Student: Which surface does this 72-residue minibinder cover on its target, a DUF1579 domain-containing protein from a Pseudomonadota bacterium?

Target: MGLSATCWATSNLPNTFSGLAGRWSGHGIVKPGSGPAESFKCVVTYIPQGSPTRLQQNLRCSSANYKLDARTHLELRGDRVVGRWQDNIYTGLNGTVSGVVKDGGFDVVLTGQFFQARMIIAGSRCEQLVKVTPARADYIREVSASLKKC

Starting binder: MSIFALMFLSAVKGISLEELLSLSEESEEELLKKLQEAMEKGKKGKPRMELKTKDGKTKTFDIEFDLDKKNN

Predicted complex (target, then binder):
């Protein structure tokens, strides 16, 4: 049967951020701690930083009442992902990223001074799912988005 | 409102962002900066924050943070 199908079936590719580069856009949902969910419009851009193991993520999503606008610098160290994030809306908010490469993306914890959130990026060549879950759901319970590049 | 700011504010107990904004003449950014400063000072003492209120006076608040990670 197809050799190319076998290659894709073993897509645990732990060695690079290859395939993420480019501009991804789509729609999602922000679920607040109370009140109705809102439609989220997202653009995520990944910019290589001189090697396949270094990447800048620009994450921009907005709804009527909520915005996510952040720049994150990421580095692969084996199958580990490390980095730093920076809020572009309030520049005093920044922190670290730590986690693993997984499922065509990464599964990481974003750590700020007094909060944490889990960010899961999963996808294939042309499709990406983003899910962000804060550890404390007082104001934001979840953000999710479905993105395309092709 | 920035989702990162809202995640940060989830750690603040006893007063909401809405309450702070209703009292304060200061911008959201100035309030967030003062809250971050109060948290840094609270590592070694009791966190306090001063606000310029809409009546032209300065008011001091004792700030409490619900911080699992400080002791975990």
């Amino acid at each position: 049967m197809g050799l190319s199908a076998t290659c894709w079936a073993t897509s645990n590719l732990p060695n690079t951020f290859s395939g993420l580069a480019g501009r991804w856009s789509g729609h999602g949902i922000v679920k607040p701690g109370s009140g109705p969910a809102e439609s989220f419009k997202c653009v995520v851009t990944y910019i290589p930083q001189g090697s396949p193991t270094r990447l800048q993520q620009n994450l921009r999503c907005s709804s009527a009442n909520y915005k996510l606008d952040a720049r994150t610098h990421l580095e692969l160290r084996g199958d580990r992902v490390v980095g730093r994030w920076q809020d572009n809306i309030y520049t005093g908010l920044n922190g670290t990223v730590s986690g693993v490469v997984k499922d065509g993306g990464f599964d990481v914890v974003l750590t700020g001074q007094f909060f944490q959130a889990r960010m899961i990026i999963a996808g294939s060549r042309c499709e990406q799912l983003v899910k962000v879950t804060p550890a404390r759901a007082d104001y934001i319970r979840e953000v999710s988005a479905s993105l395309k590049k092709c | 409102m920035s989702i990162f700011a809202l995640m940060f504010l989830s750690a603040v107990k006893g007063i909401s962002l809405e309450e702070l904004l209703s009292l304060s003449e200061e911008s959201e950014e100035e309030l967030l900066k003062k809250l971050q400063e109060a948290m840094e000072k609270g590592k070694k003492g009791k966190p306090r924050m001063e606000l310029k209120t809409k009546d032209g006076k300065t008011k001091t608040f004792d700030i409490e943070f619900d911080l699992d990670k400080k002791n975990n």

Tutor: A hydrophobic stretch of strands, bordered by loops bearing Y90, F114 and Y139. All structures and binding effects here are computed, not measured. Substitutions are in the binder; the residues they touch are the target's.

Student: The first trial makes M to K at position 7, M to R at 39 and L to Y at 67. M7 touches F115, A117 and P134; the others touch F114. Is recognition compromised?

Tutor: Yes, severely, in the prediction. No reliable pose emerges. Charges at hydrophobic contacts may be responsible, but no substitution is isolated.

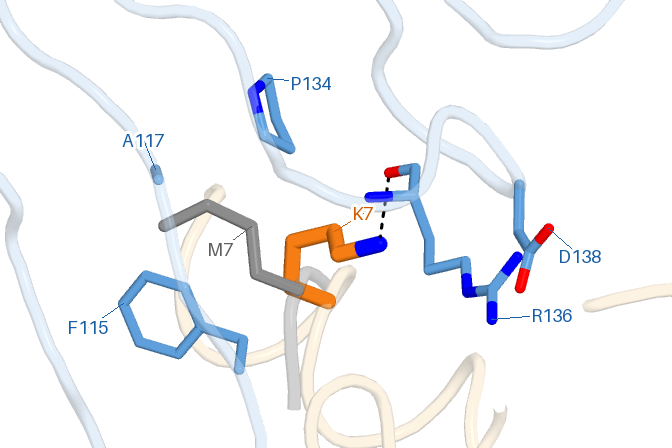
M to K at position 7 near F115, A117 and P134, with the old side chain gray, the new orange and target residues blue. Here and below, any dashes link polar atoms that lie close in one sampled model; the text counts only contacts that most of the models share.

Student: Does P to V at position 47, a strand site without steady target contact, make a better binder?

Tutor: Yes, a better predicted one, now the running best. Valine makes no steady contact either, though binder A11 gains F114. Perhaps it suits the strand better than proline.

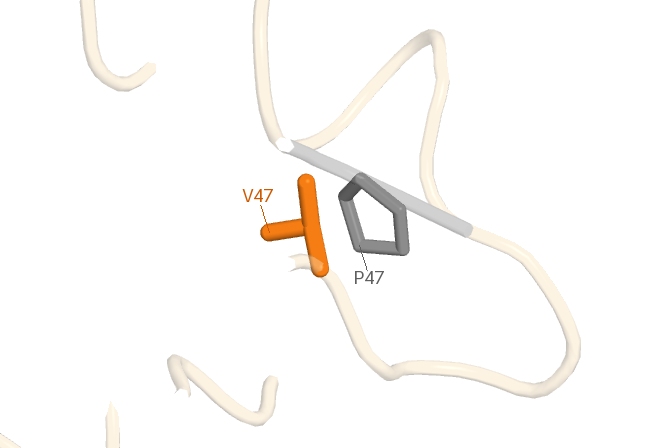
P to V at position 47, with no target residue close enough to draw.

Student: Take F to Y at position 4, K to S at 70 and N to L at 72. F4 sits against L68, A70, W85, D87, L110 and F115; the others graze F114. Worth keeping?

Tutor: Not especially; predicted binding barely changes. Tyrosine retains those contacts except F115, and the other two remain peripheral.

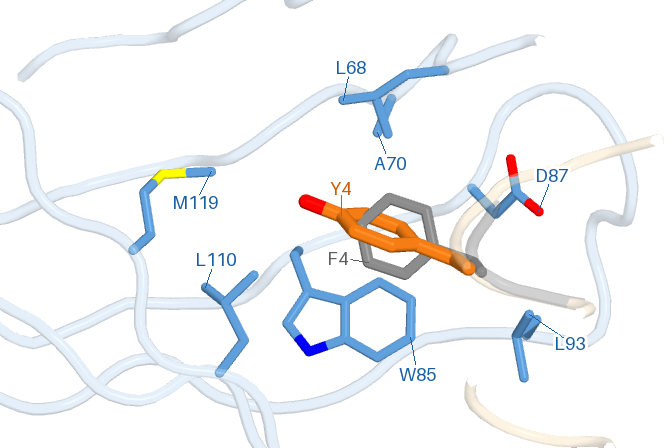
F to Y at position 4 among L68, W85, D87 and L110.

Student: Next come F to H at position 4, M to I at 7, both in the first helix, and K to A at 69, whose backbone hydrogen-bonds with Q116. Should they be avoided?

Tutor: No, they boost predicted binding and all carry forward. H4 hydrogen-bonds to D87, I7 keeps F115 and P134, and A69 meets F114 through packing and a backbone bond. The credit can't be divided.

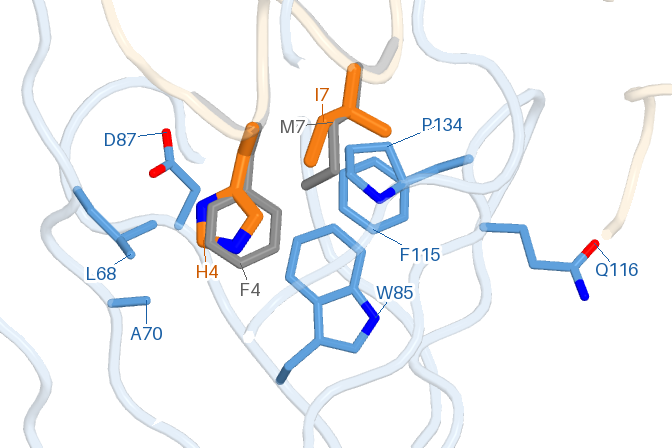
F to H at position 4 and M to I at 7 near W85, D87, F115 and P134.

Student: True or false: A to V at position 11, against F114, binds less tightly than the running best.

Tutor: True, as modelled. Valine still touches F114, but may crowd it or suit the helix less well.

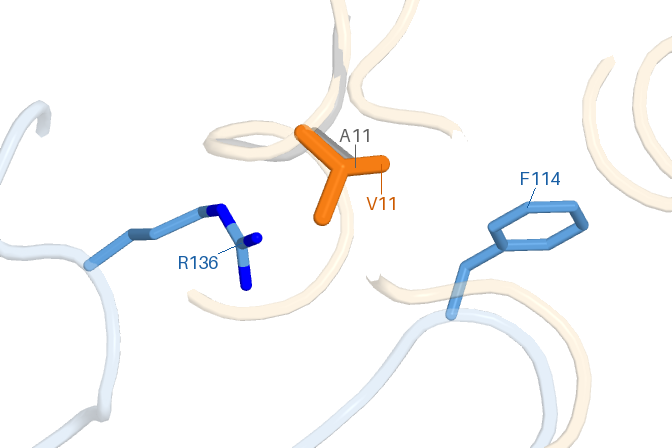
A to V at position 11 near F114 and R136.

Student: Consider S to T at position 16, E to P at 28 and A to L at 69. S16 grazes Y139, E28 hydrogen-bonds to Y90, and A69 meets F114. Does recognition suffer?

Tutor: Yes, predicted recognition declines. T16 still grazes Y139 and L69 adds R136, but P28 loses Y90. Proline can also disturb a helix, though any of the three could contribute.

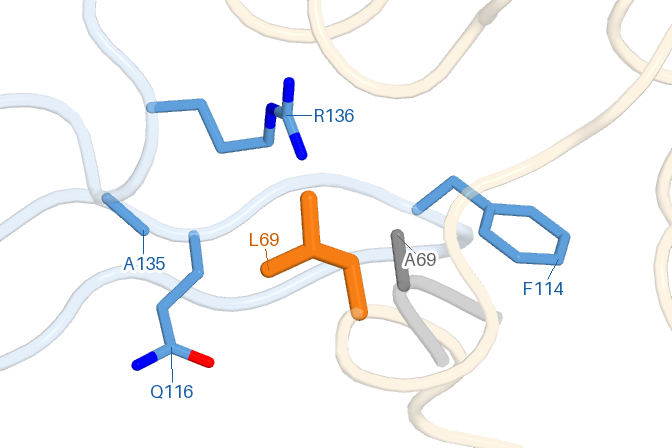
A to L at position 69 near F114, Q116 and R136.

Student: Q36, in the third helix, hydrogen-bonds to G92's backbone. Does Q to V at position 36 make a better binder?

Tutor: No, a worse one by prediction. Valine lies against Y90, G92 and L93, but its side chain cannot hydrogen-bond, and packing apparently doesn't compensate.

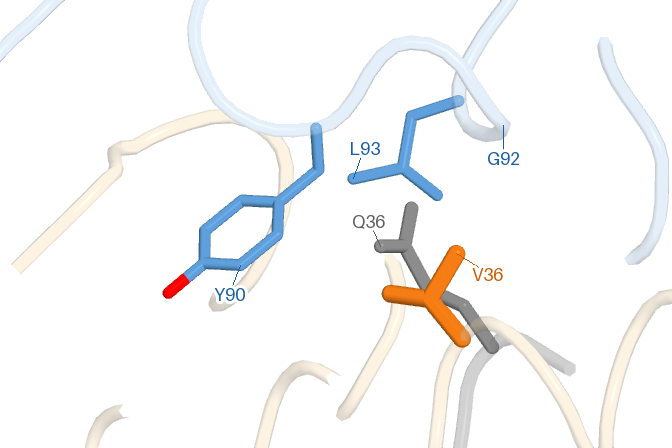
Q to V at position 36 near Y90, G92 and L93, with the old binder laid onto the new pose.

Student: Would F to I at position 65, a strand residue touching F114, be worth keeping?

Tutor: No, computed binding declines. Isoleucine still reaches F114, but a broad aromatic ring probably fits better.

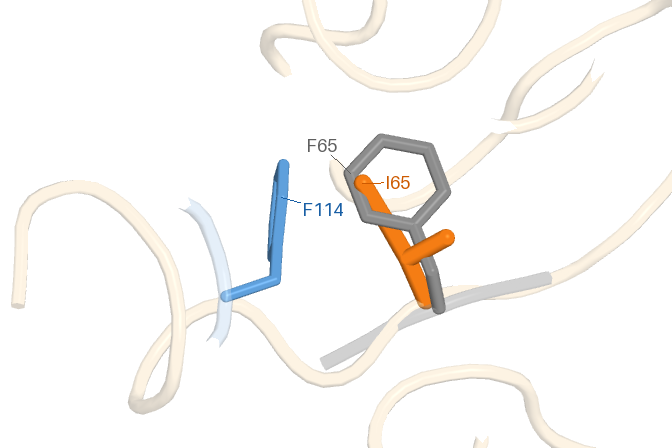
F to I at position 65 beside F114.

Student: Should M to I at position 39, on the third helix against F114, be avoided?

Tutor: Yes, predicted binding drops sharply. Isoleucine touches Q113 and F114, while binder E28 and E40 lose hydrogen bonds to Y90 and Q113. Branching near the backbone may displace the helix.

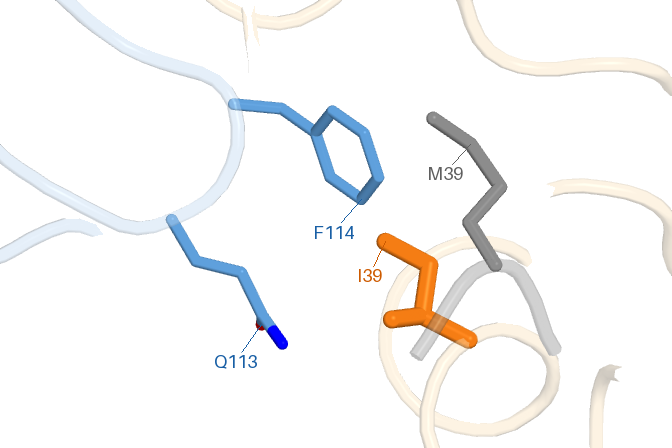
M to I at position 39 near Q113 and F114.

Student: True or false: A to W at position 69, in the loop touching F114, binds less tightly.

Tutor: True, in the model. Tryptophan adds Q116, A135 and R136, but binder E40 loses Q113 and binder N72 loses Q116, as with leucine here. Bulk may displace other contacts.

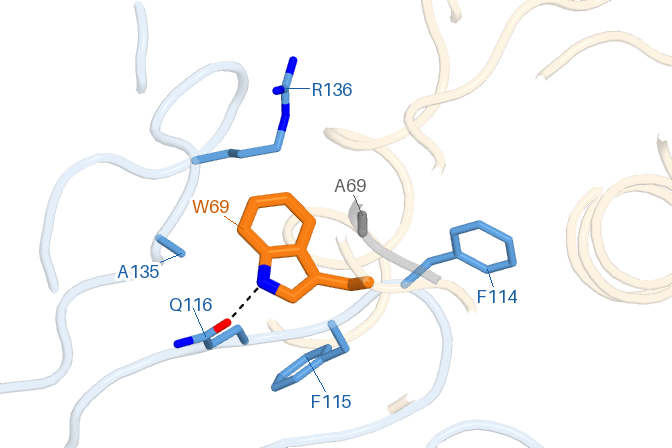
A to W at position 69 near F114, Q116, A135 and R136.

Student: M1 makes backbone hydrogen bonds with N65 and K67. Does M to Q at position 1 compromise recognition?

Tutor: Yes, it is predicted to. Those bonds survive, but binder S2 loses its bond to D87 and binder L17 leaves Y139. Methionine may help seat this end indirectly.

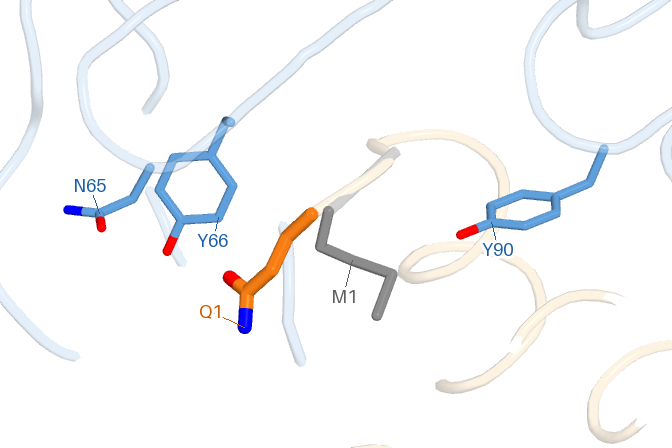
M to Q at position 1 near N65, Y66 and Y90.

Student: Does M to V at position 39, against F114, make a better binder?

Tutor: No, a far worse predicted one. Valine touches Q113 and F114, and binder A69 loses its backbone bond to F114. As with isoleucine, a branched chain seems a poor replacement for long, flexible methionine.

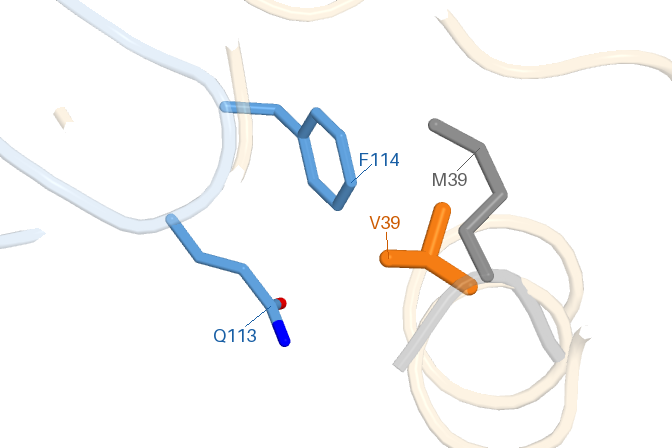
M to V at position 39 near Q113 and F114.

Student: Now I to V at position 3, S to I at 16 and A to E at 69. I3 nestles among F40, Y66, K67, L68, I140 and V143; S16 grazes Y139, and A69 meets F114. Worth adopting?

Tutor: No, predicted binding falls steeply. The pose shifts, V3 keeps its backbone bond to K67 but packs only against L68 and I140, and I16 and E69 lack steady contacts. An underfilled pocket is one possible cause.

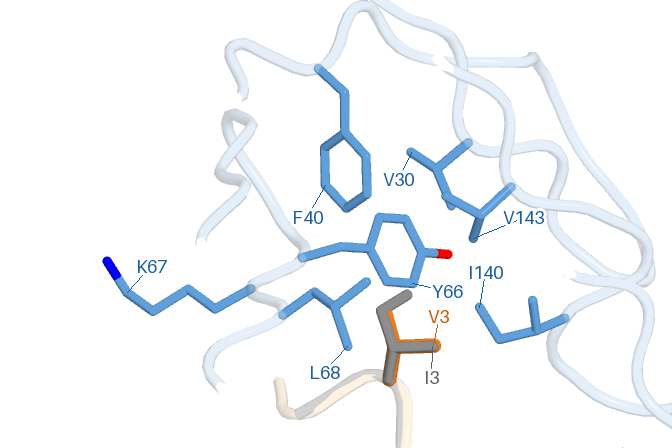
I to V at position 3 among F40, Y66, L68, I140 and V143.

Student: Should S to V at position 16 alone, in the loop brushing Y139, be avoided?

Tutor: Yes, predicted binding drops heavily, with no dependable pose. So faint a contact can't explain that. Every replacement here branches near the backbone, which the loop may not tolerate.

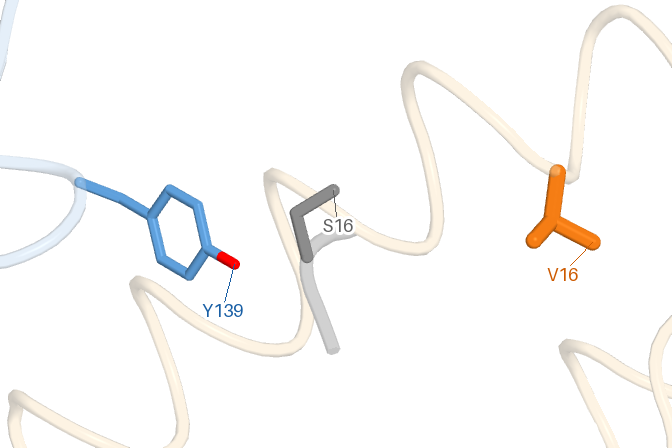
S to V at position 16 near Y139, with the variant laid onto the earlier pose.

Student: True or false: E to N at position 29, resting on Y90 from the third helix, binds less tightly.

Tutor: False; it is predicted to bind more tightly and becomes the running best. Asparagine only brushes Y90, while binder I15 and L20 gain Y139, binder L21 gains N65, and some other contacts lapse. The benefit seems indirect.

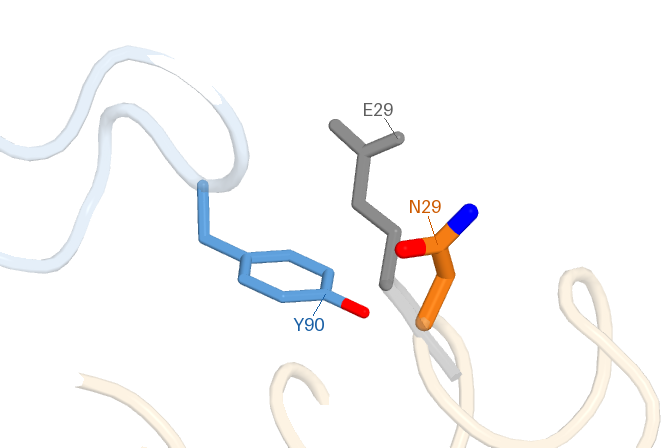
E to N at position 29 beside Y90.

Student: H4 touches W85 and F115 and hydrogen-bonds to D87. Does H to F at position 4 compromise recognition?

Tutor: No, predicted recognition is about the same, so histidine stays. Phenylalanine trades the hydrogen bond for packing on L68, A70 and L110. Histidine therefore may not explain the earlier joint gain.

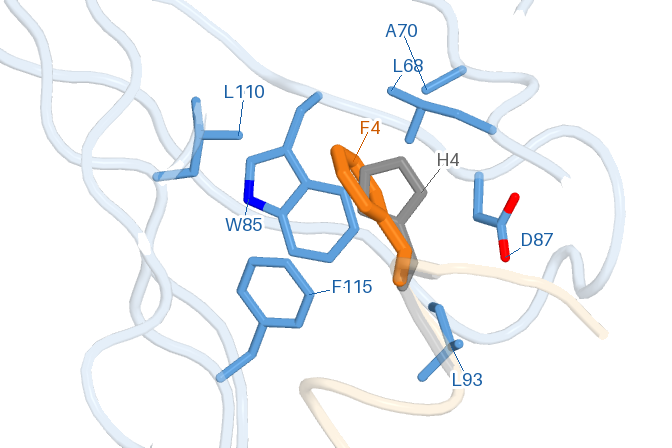
H to F at position 4 among L68, W85, D87 and F115.

Student: Does L to M at position 35, a third-helix site with no steady target contact, make a better binder?

Tutor: No, the prediction is essentially no different. Methionine has no steady contact either, and leucine stays.

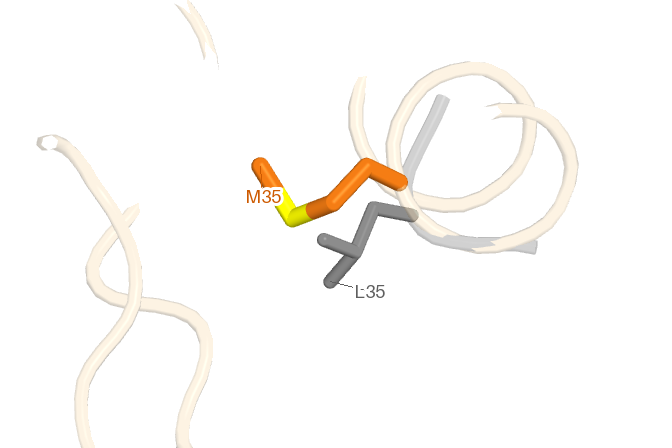
L to M at position 35, with no target residue close enough to draw.

Student: Which design is best overall?

Tutor: The one carrying H4, I7, N29, V47 and A69, predicted to bind far better than the start.

Final binder: MSIHALIFLSAVKGISLEELLSLSEESENELLKKLQEAMEKGKKGKVRMELKTKDGKTKTFDIEFDLDAKNN

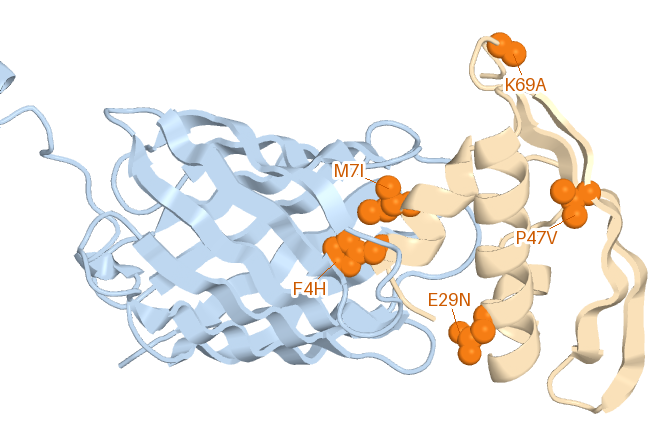
The final complex, with the target pale blue, the binder pale orange and side chains that differ from the start as orange spheres.

Student: What does this target want from a binder?

Tutor: The predictions favor a first helix with hydrophobic I3 beside Y66 and L68, a ring at 4 beside W85 and D87, and hydrophobic 7 against F115. Around target F114, they favor methionine at 39, phenylalanine at 65 and small alanines at 11 and 69. They prefer glutamine at 36 for G92's backbone, along with methionine at 1, asparagine at 29 and valine at 47. They most strongly disfavor isoleucine or valine at 39 and valine in place of serine at 16, and they discourage extra bulk at 11 or 69.